Nanobody variants against a divalent cation tolerance protein

The target is the divalent cation tolerance protein from Alcaligenaceae: MTFVFISKVIFMKTDTGNCIVIYSTVPDLLLGKRIAHILVEEKLAACVNLSAPGLSIYLWENVVEGTEEITLTIKTTRESQQACIQKIAQLHPYELPEIIVVPILDGHAPYLYWVQQQTKI

The starting nanobody, numbered sequentially along its chain, is: QVQLQESGGGLVQAGGSLRLSCAASERPISDYAMGWFRQAPGREREFLAQINRSRNIPYYAESVKDRTTISRDNAKNTVYLEMNNLNADDTGIYFCAANNGLPFITEKHFKYWGQGTQVTVSS

Here is the predicted structure of the unmutated complex.
């Protein structure tokens, strides 16, 4: 009993320590919905949150400019990371799309476990 | 500087199809994201489609995406716009444009423009 319980706890910690967030931005909500739908359908992400429109501020030909963008917050795993990045890049209309990875240091364990289960093929 | 010339406009019947060409010279189109815009009488210029430089990934305005295809042929230095199921609201001047490489899609980043070709849709 005790040995089996310890083994299960170790498995759970290993399983939840590999979750990541991928951030990307898109020019409009409908493209964002399309990308999100594909990522979830192909099990490359457990969940994608789409923001309200925001402004990206940048320098263009010596003028500070802004453009409206939608942020995608993509919950997935390190095992799916490269496939997810590649899929986003294949679908993204920008020549240099923002696609960045942030590790999840800790979290609500049942939620992180759910993320892992949703990205298993 | 890249020079752009549209062709293929004219009179089209409602329900018909449109195929425009944009021939480029002086520079290869492989150096640019290429786009199509249109301007109806009395209205502002409207984005239709873009195809990116490195991977040929198209992006369409929502209002036309169901019936529109952008493509390019780098060997012929030409970009194309096909649009099906035309109606009177599609009447206007169609412009080809080139964008030299920022990550965002905005009209103001398209620096090089053709003269435009008139498309008129009749019933």
């Amino acid at each position: 009993m005790t040995f089996v319980f310890i083994s299960k706890v170790i498995f759970m910690k290993t399983d939840t320590g590999n979750c990541i967030v991928i951030y990307s931005t898109v020019p409009d909500l409908l493209l964002g919905k399309r990308i999100a739908h594909i990522l979830v359908e192909e099990k490359l992400a457990a969940c994608v949150n789409l923001s309200a429109p925001g402004l990206s501020i940048y320098l263009w030909e010596n003028v500070v400019e802004g453009t409206e963008e939608i942020t995608l917050t993509i919950k997935t795993t390190r095992e799916s990371q490269q496939a997810c990045i590649q899929k986003i890049a294949q679908l993204h209309p920008y020549e240099l799309p923002e696609i960045i990875v942030v590790p999840i240091l800790d979290g609500h364990a049942p939620y992180l476990y759910w993320v892992q289960q949703q990205t298993k093929i | 500087q890249v020079q752009l010339q549209e062709s293929g406009g004219g009179l089209v019947q409602a329900g018909g199809s449109l195929r425009l060409s944009c021939a480029a010279s002086e520079r290869p189109i492989s150096d640019y994201a290429m786009g199509w815009f249109r301007q109806a009488p009395g209205r502002e210029r409207e984005f239709l489609a873009q195809i990116n430089r490195s991977r040929n990934i198209p992006y369409y305005a929502e209002s036309v995406k169901d019936r529109t295809t952008i493509s390019r042929d780098n060997a012929k230095n030409t970009v194309y716009l096909e649009m099906n199921n035309l109606n009177a609201d599609d009447t206007g001047i169609y412009f080809c444009a080139a964008n030299n490489g920022l990550p965002f899609i905005t009209e103001k980043h398209f620096k090089y423009w053709g003269q435009g070709t008139q498309v008129t849709v009749s019933s």

Every structure and binding outcome here is a computational prediction, and none comes from an assay.

1. What does N52F+F104M+H109D do to the starting nanobody? Binder N52 grazes target H92 to E95, F104 packs against target S56, Y58, T67, E69 and Y94, and H109 lies on target Y58 and W60 while hydrogen-bonding to E65. The variant is expected to reduce affinity, so the starting design remains the parent, the best design so far. No reliable pose emerges. An aspartate near target E65 could be repelled, but the three edits cannot be judged separately.

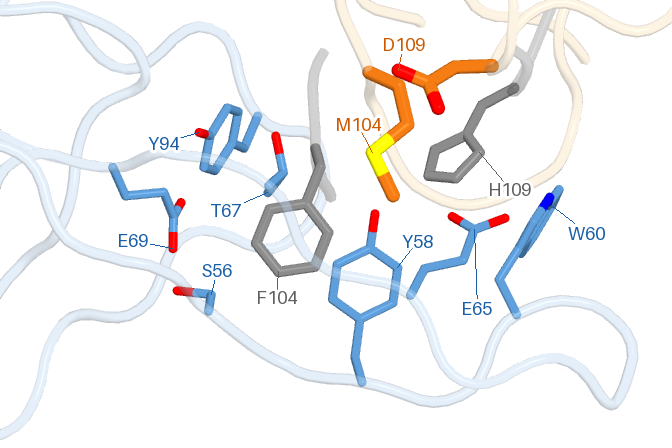
F104M+H109D laid onto the parent's pose near target Y58, W60, E65 and Y94, with old side chains gray, new ones orange and target residues blue. Throughout, dashed lines are the polar contacts of just the one model drawn; only those that persist from model to model count as bonds in the text.

2. How does R55F+L102G+F104P fare? Binder R55 hydrogen-bonds to the backbone of target Y94, L102 rests on target W60, and F104 covers the patch around target Y58. Affinity is expected to fall. The model cannot place this variant with confidence, so any cause is a guess: phenylalanine cannot make arginine's side-chain hydrogen bond, and a new glycine and proline may reshape CDR3.

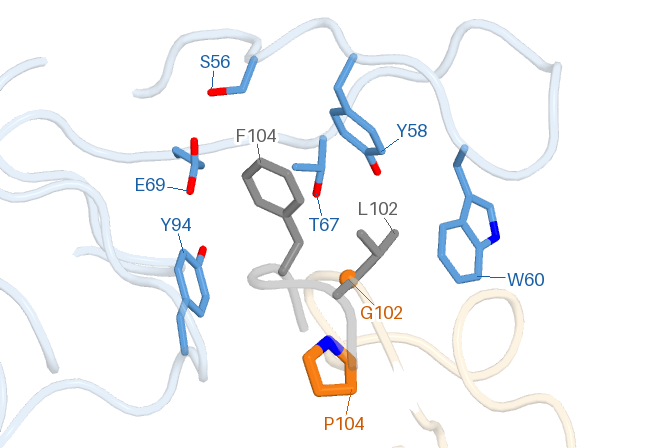
F104P+L102G laid onto the parent's pose near target Y58, W60, E69 and Y94.

3. What comes of L102P+F104I+K111N? Binder L102 and F104 sit on target W60 and the Y58 patch, and K111 forms a salt bridge with target E61. Expected affinity is about unchanged, and the parent stays. Binder P102 packs on target Y58 and W60, I104 on Y58 and L96, and P103 gains W60 and a backbone hydrogen bond to E95. These gains may offset the lost salt bridge, lost packing on target P27, L30 and P93, and binder K65 nearing the like-charged target R34.

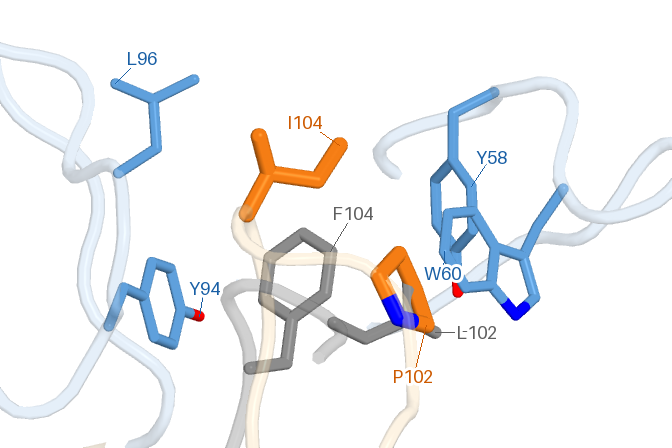
F104I+L102P near target Y58, W60, Y94 and L96, with the parent laid onto the new pose.

4. What is the effect of R53D+K111H? Binder R53 holds target E95 through a backbone hydrogen bond and a salt bridge, while K111 pairs with target E61. This pair of edits is expected to reduce affinity. Its pose is uncertain, but both edits remove a positive charge facing a glutamate, and D53 would plausibly repel target E95.

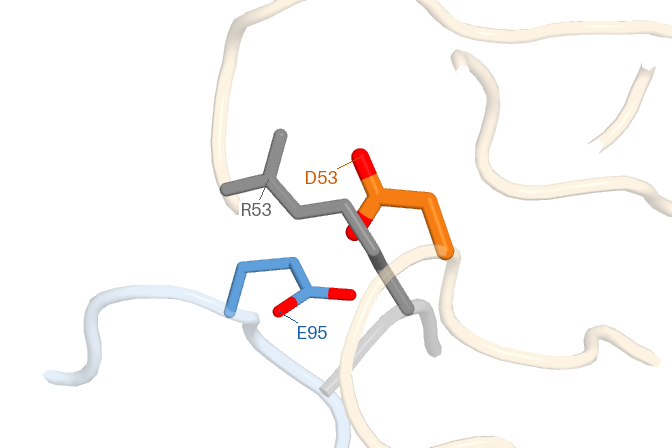
R53D beside target E95.

5. Does I105Y change anything? Binder I105 packs against target P93 and Y94. The edit is expected to leave affinity much as it is and is not kept. The tyrosine only brushes target Y94, and binder F104 loses contact with target E69. The ring seems tolerated without adding useful packing.

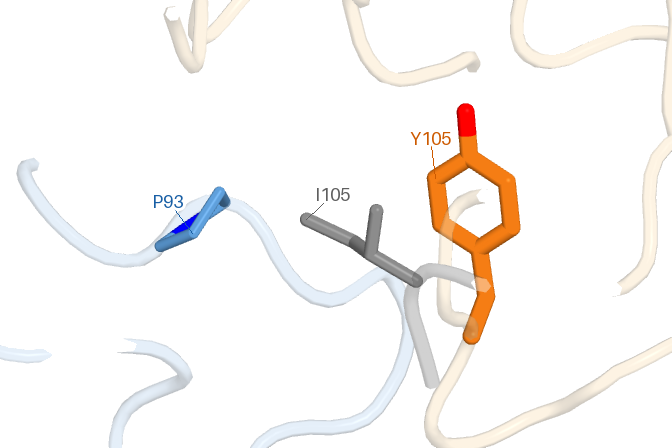
I105Y near target P93, with the parent laid onto the new pose.

6. What follows from I57K+Y59P+F104W? Binder I57 touches target Q90, and F104 occupies the Y58 patch. Binder Y59 packs on target P27, D28, L31 and P93 and hydrogen-bonds to D28. Together the edits are expected to reduce affinity. There is no dependable pose to inspect. Proline could replace neither the tyrosine's broad surface nor its hydroxyl, though the other edits may share the blame.

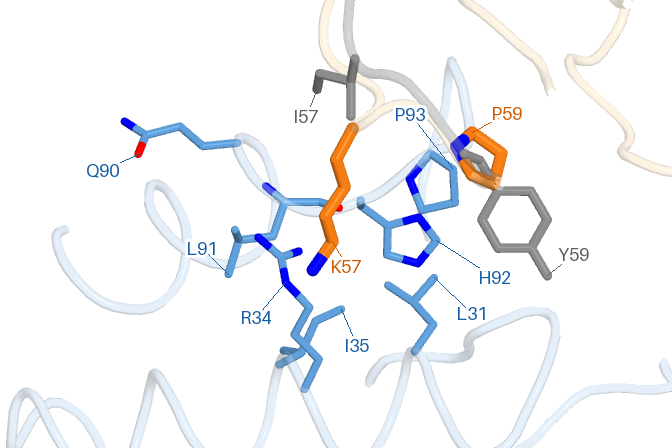
I57K+Y59P laid onto the parent's pose near target L31, R34, Q90 and P93.

7. Where does S54G+Y59F lead? Binder S54 hydrogen-bonds to target E95 through both backbone and side chain, and binder Y59 hydrogen-bonds to target D28. Lower affinity is expected. The variant finds no convincing pose. Each edit removes a hydroxyl directed at an acidic target residue, so either loss, or both, could matter.

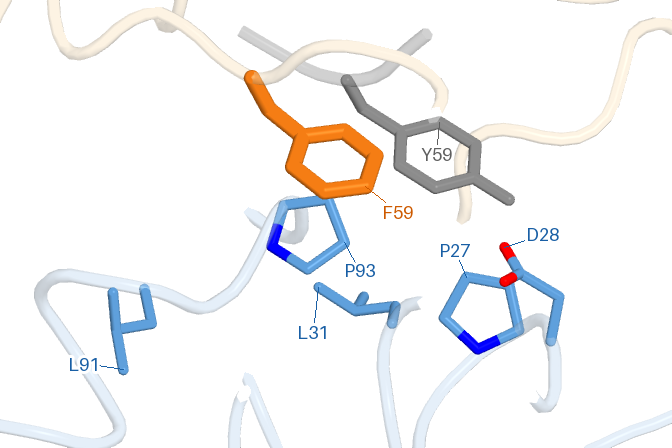
Y59F near target P27, D28, L31 and P93.

8. What about S54Y alone? Binder S54 sits close against target E95 and hydrogen-bonds to it. The edit is expected to reduce affinity, and the modelled placement becomes unreliable. Tyrosine keeps a hydroxyl but carries it much farther from the backbone, so it probably cannot fit or bond as serine does.

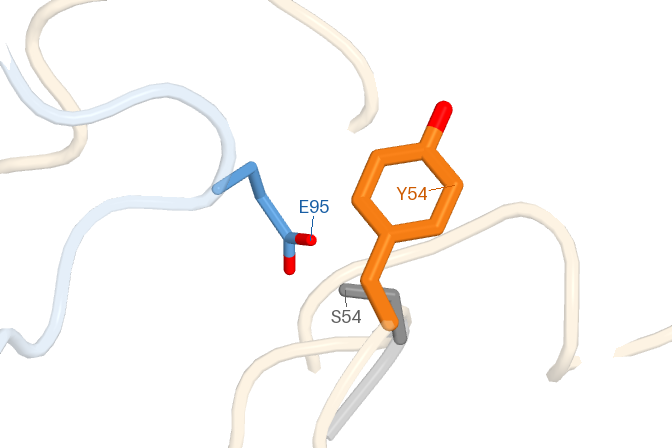
S54Y beside target E95.

9. What happens with F104R? Binder F104 lies across target S56, Y58, T67, E69 and Y94, a patch that mixes aromatic and polar groups with an acid. This edit is expected to enhance affinity, and the variant becomes the parent. Arginine still packs on target Y58, T67, E69 and Y94 and adds a salt bridge to E69. Its long stem and charged tip likely suit this mixed surface, outweighing the lost contacts with target S56 and between binder P103 and target L96.

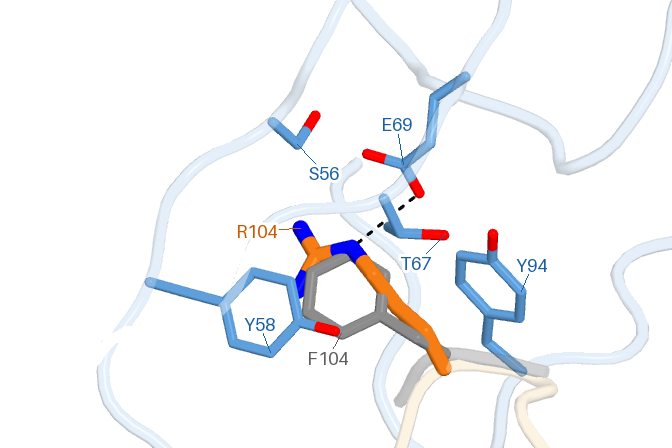
F104R among target S56, Y58, T67, E69 and Y94.

10. How does I57V+L102G compare? In the current parent, binder I57 packs on target Q90 and H92, and L102 on target L96. The pair is expected to enhance affinity greatly, and both edits carry forward. Binder V57 settles on target H92 and P93. G102 hardly reaches target W60, but neighbouring P103 now packs on Y58 and W60. Smaller side chains may let the loops seat more closely, although neither edit is tested alone.

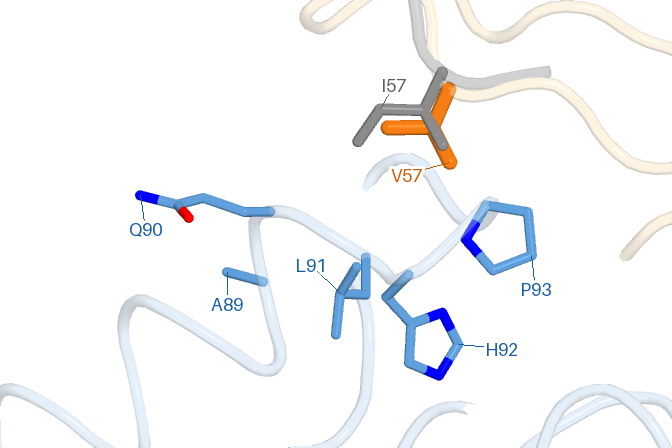
I57V near target Q90, H92 and P93.

11. What does N52T+S54T bring? Binder N52 hydrogen-bonds to the backbone of target P93 and packs on P93 and E95, while S54 hydrogen-bonds to E95. A large reduction in affinity is expected. T52 keeps the packing without the hydrogen bond, and T54 scarcely touches E95. Binder R55 also loses its packing on target A89, and V57 on H92 and P93. Branched threonines may disturb the close fit of CDR2.

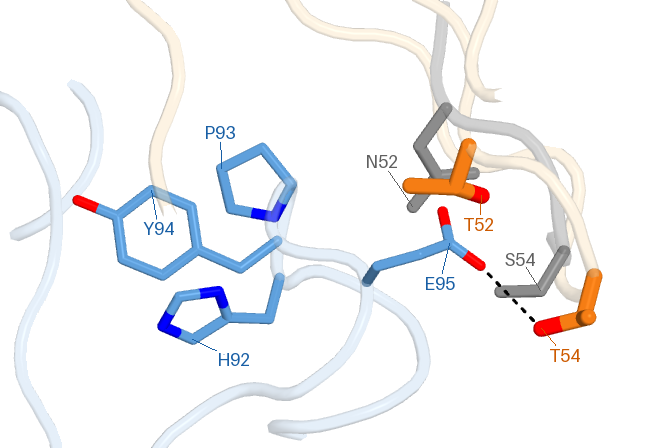
N52T+S54T beside target H92, P93, Y94 and E95.

12. What results from R53S+R55Y+K108R? Binder R53 now has only its backbone hydrogen bond to target E95. R55 packs on target A89 and hydrogen-bonds to the backbone of A89, H92 and Y94, and K108 forms a salt bridge with target E65. The combination is expected to enhance affinity and becomes the parent. Binder S53 adds a side-chain hydrogen bond to E95, Y55 packs on target A89 and Q90 and bonds to Q86, and R108 keeps the salt bridge. Nearby, binder A33 meets target E95, Q50 bonds to the P93 backbone, N52 switches to the H92 backbone, and S54 loses its backbone bond to E95. The rearranged CDR2 network is a plausible cause, but no single edit can take the credit.

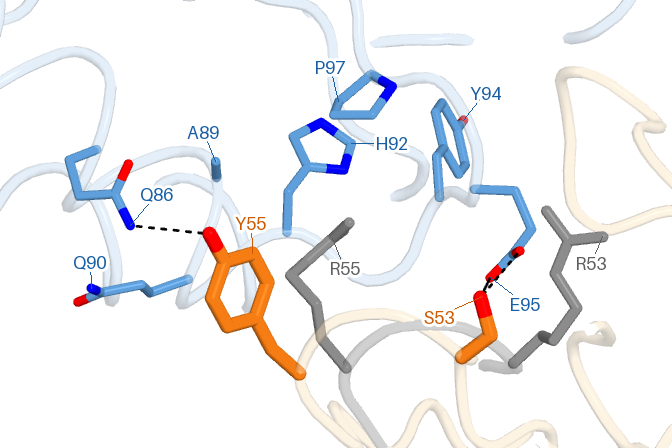
R55Y+R53S near target Q86, A89, Q90 and E95.

13. How does Q50V+P103W+R104K turn out? Binder Q50 hydrogen-bonds to the backbone of target P93, P103 packs on target Y58 and W60, and R104 pairs with target E69. These edits are expected to reduce affinity. K104 preserves the packing and salt bridge, and W103 keeps Y58 and W60 while adding target L96, but V50 makes no lasting contact. The missing hydrogen bond is the most visible cost, though losing proline's rigidity could also matter.

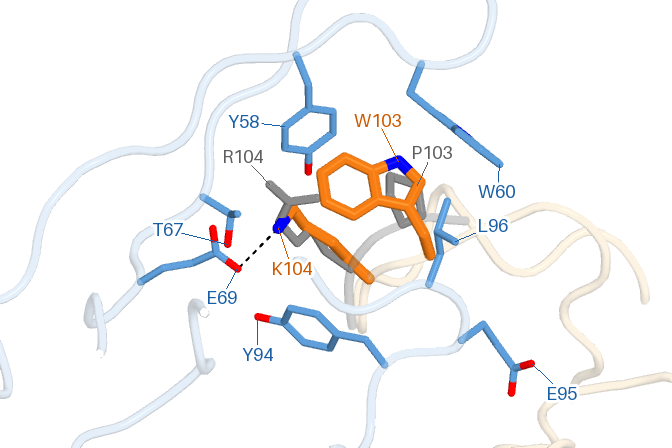
R104K+P103W near target Y58, W60, E69 and L96.

14. What does Y59V+G102W do? Binder Y59 spans target P27, D28, L31 and P93, with a hydrogen bond to D28, while G102 only skims target W60 and E95. Affinity is expected to drop sharply. V59 retains just P93. W102 packs on target L59 and W60, but binder P103 loses Y58 and W60. Binder Q50 also loses its hydrogen bond, though N52 gains one to the target Y94 backbone. Valine is probably too small for the tyrosine's role, and tryptophan may displace its neighbour.

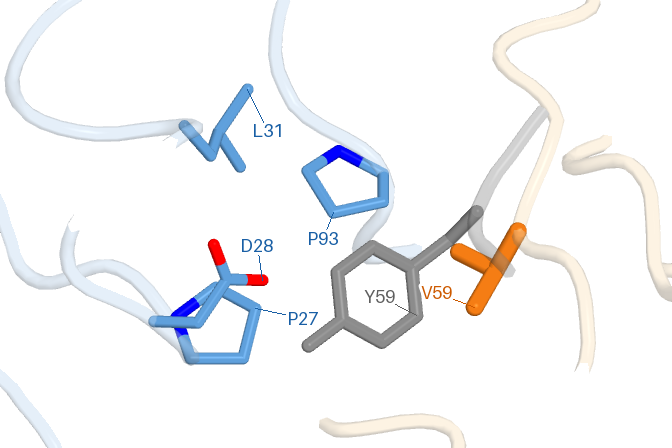
Y59V near target P27, D28, L31 and P93.

15. What is the outcome of N52M? Binder N52 hydrogen-bonds to the backbone of target H92 and packs on P93. This single edit is expected to reduce affinity greatly. Methionine packs on target P93, Y94 and E95 but loses the hydrogen bond. Binder Y55 also loses its bond to target Q86, and Y59 its contact with L31. A compact amide seems to position CDR2 in a way that extra packing cannot, consistent with the phenylalanine and threonine variants.

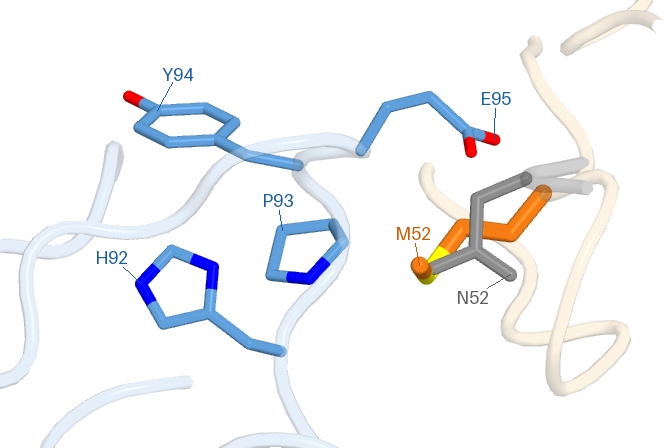
N52M beside target H92, P93, Y94 and E95.

16. How does S53E affect the interface? Binder S53 hydrogen-bonds to target E95 through its backbone and hydroxyl. The edit is expected to reduce affinity. The backbone bond survives and binder S54 gains bonds to E95, but binder A33 loses contact and the new glutamate sits close to E95. Repulsion between the acids is the likely cause, which also fits the variant containing R53D.

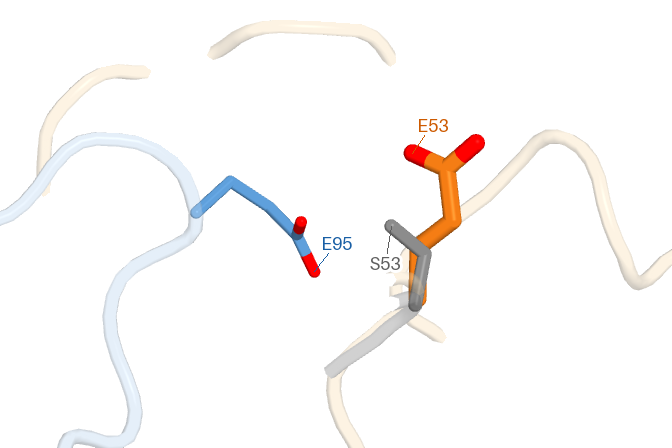
S53E beside target E95.

17. What comes of A33P+Q50L+K111F? Binder A33 packs on target E95, Q50 hydrogen-bonds to the target P93 backbone, and K111 lightly touches target E61. The variant is expected to reduce affinity. P33 keeps its contact, F111 packs on E61, and binder S54 gains a hydrogen bond to E95, but L50 merely grazes P93. As with Q50V, losing the amide may be responsible, though neither variant isolates it.

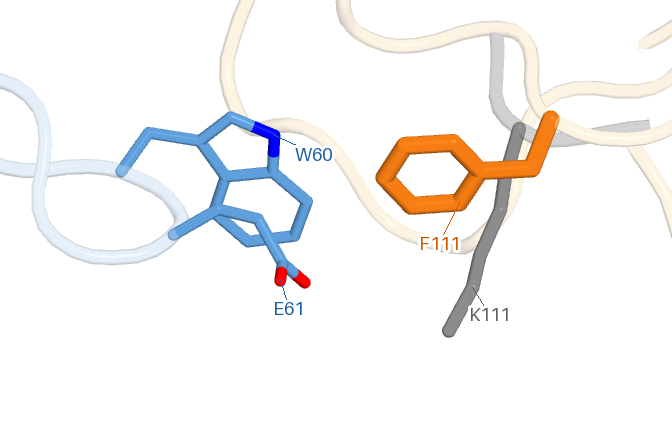
K111F near target W60 and E61.

The best design overall is variant 12, carrying R53S+R55Y+I57V+L102G+F104R+K108R. It has a confidently modelled interface and is expected to enhance affinity greatly over the start. Its sequence is: QVQLQESGGGLVQAGGSLRLSCAASERPISDYAMGWFRQAPGREREFLAQINSSYNVPYYAESVKDRTTISRDNAKNTVYLEMNNLNADDTGIYFCAANNGGPRITERHFKYWGQGTQVTVSS

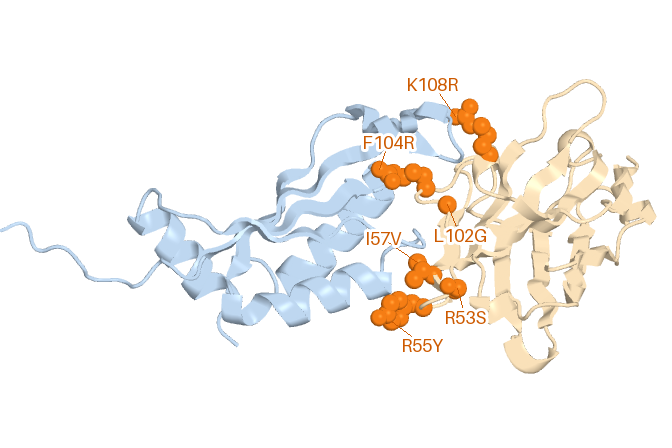
The whole final complex, with the target pale blue, the binder pale orange and side chains that differ from the start as orange spheres.

So what does this target want from a binder? Along its H92 to E95 loop, the predictions favor polar partners in CDR2: asparagine at binder position 52, most clearly, with glutamine at 50 and serines at 53 and 54. Beside these, they favor a compact valine at binder 57 and tyrosines at 55 and 59, which combine packing with hydrogen bonds to target Q86 and D28, respectively. Several of these preferences rest on combined edits.

On the target's strands, the predictions favor arginine at binder 104, packing on target Y58 and Y94 while pairing with E69. The best design also has a positive side chain at binder 108 facing target E65, with P103 and H109 on target Y58 and W60 and a glycine at 102 that may make room for them. The predictions argue against acids near target E95, bulk at binder 54, nonpolar replacements for the amides at 50 and 52, and giving up the tyrosine at 59.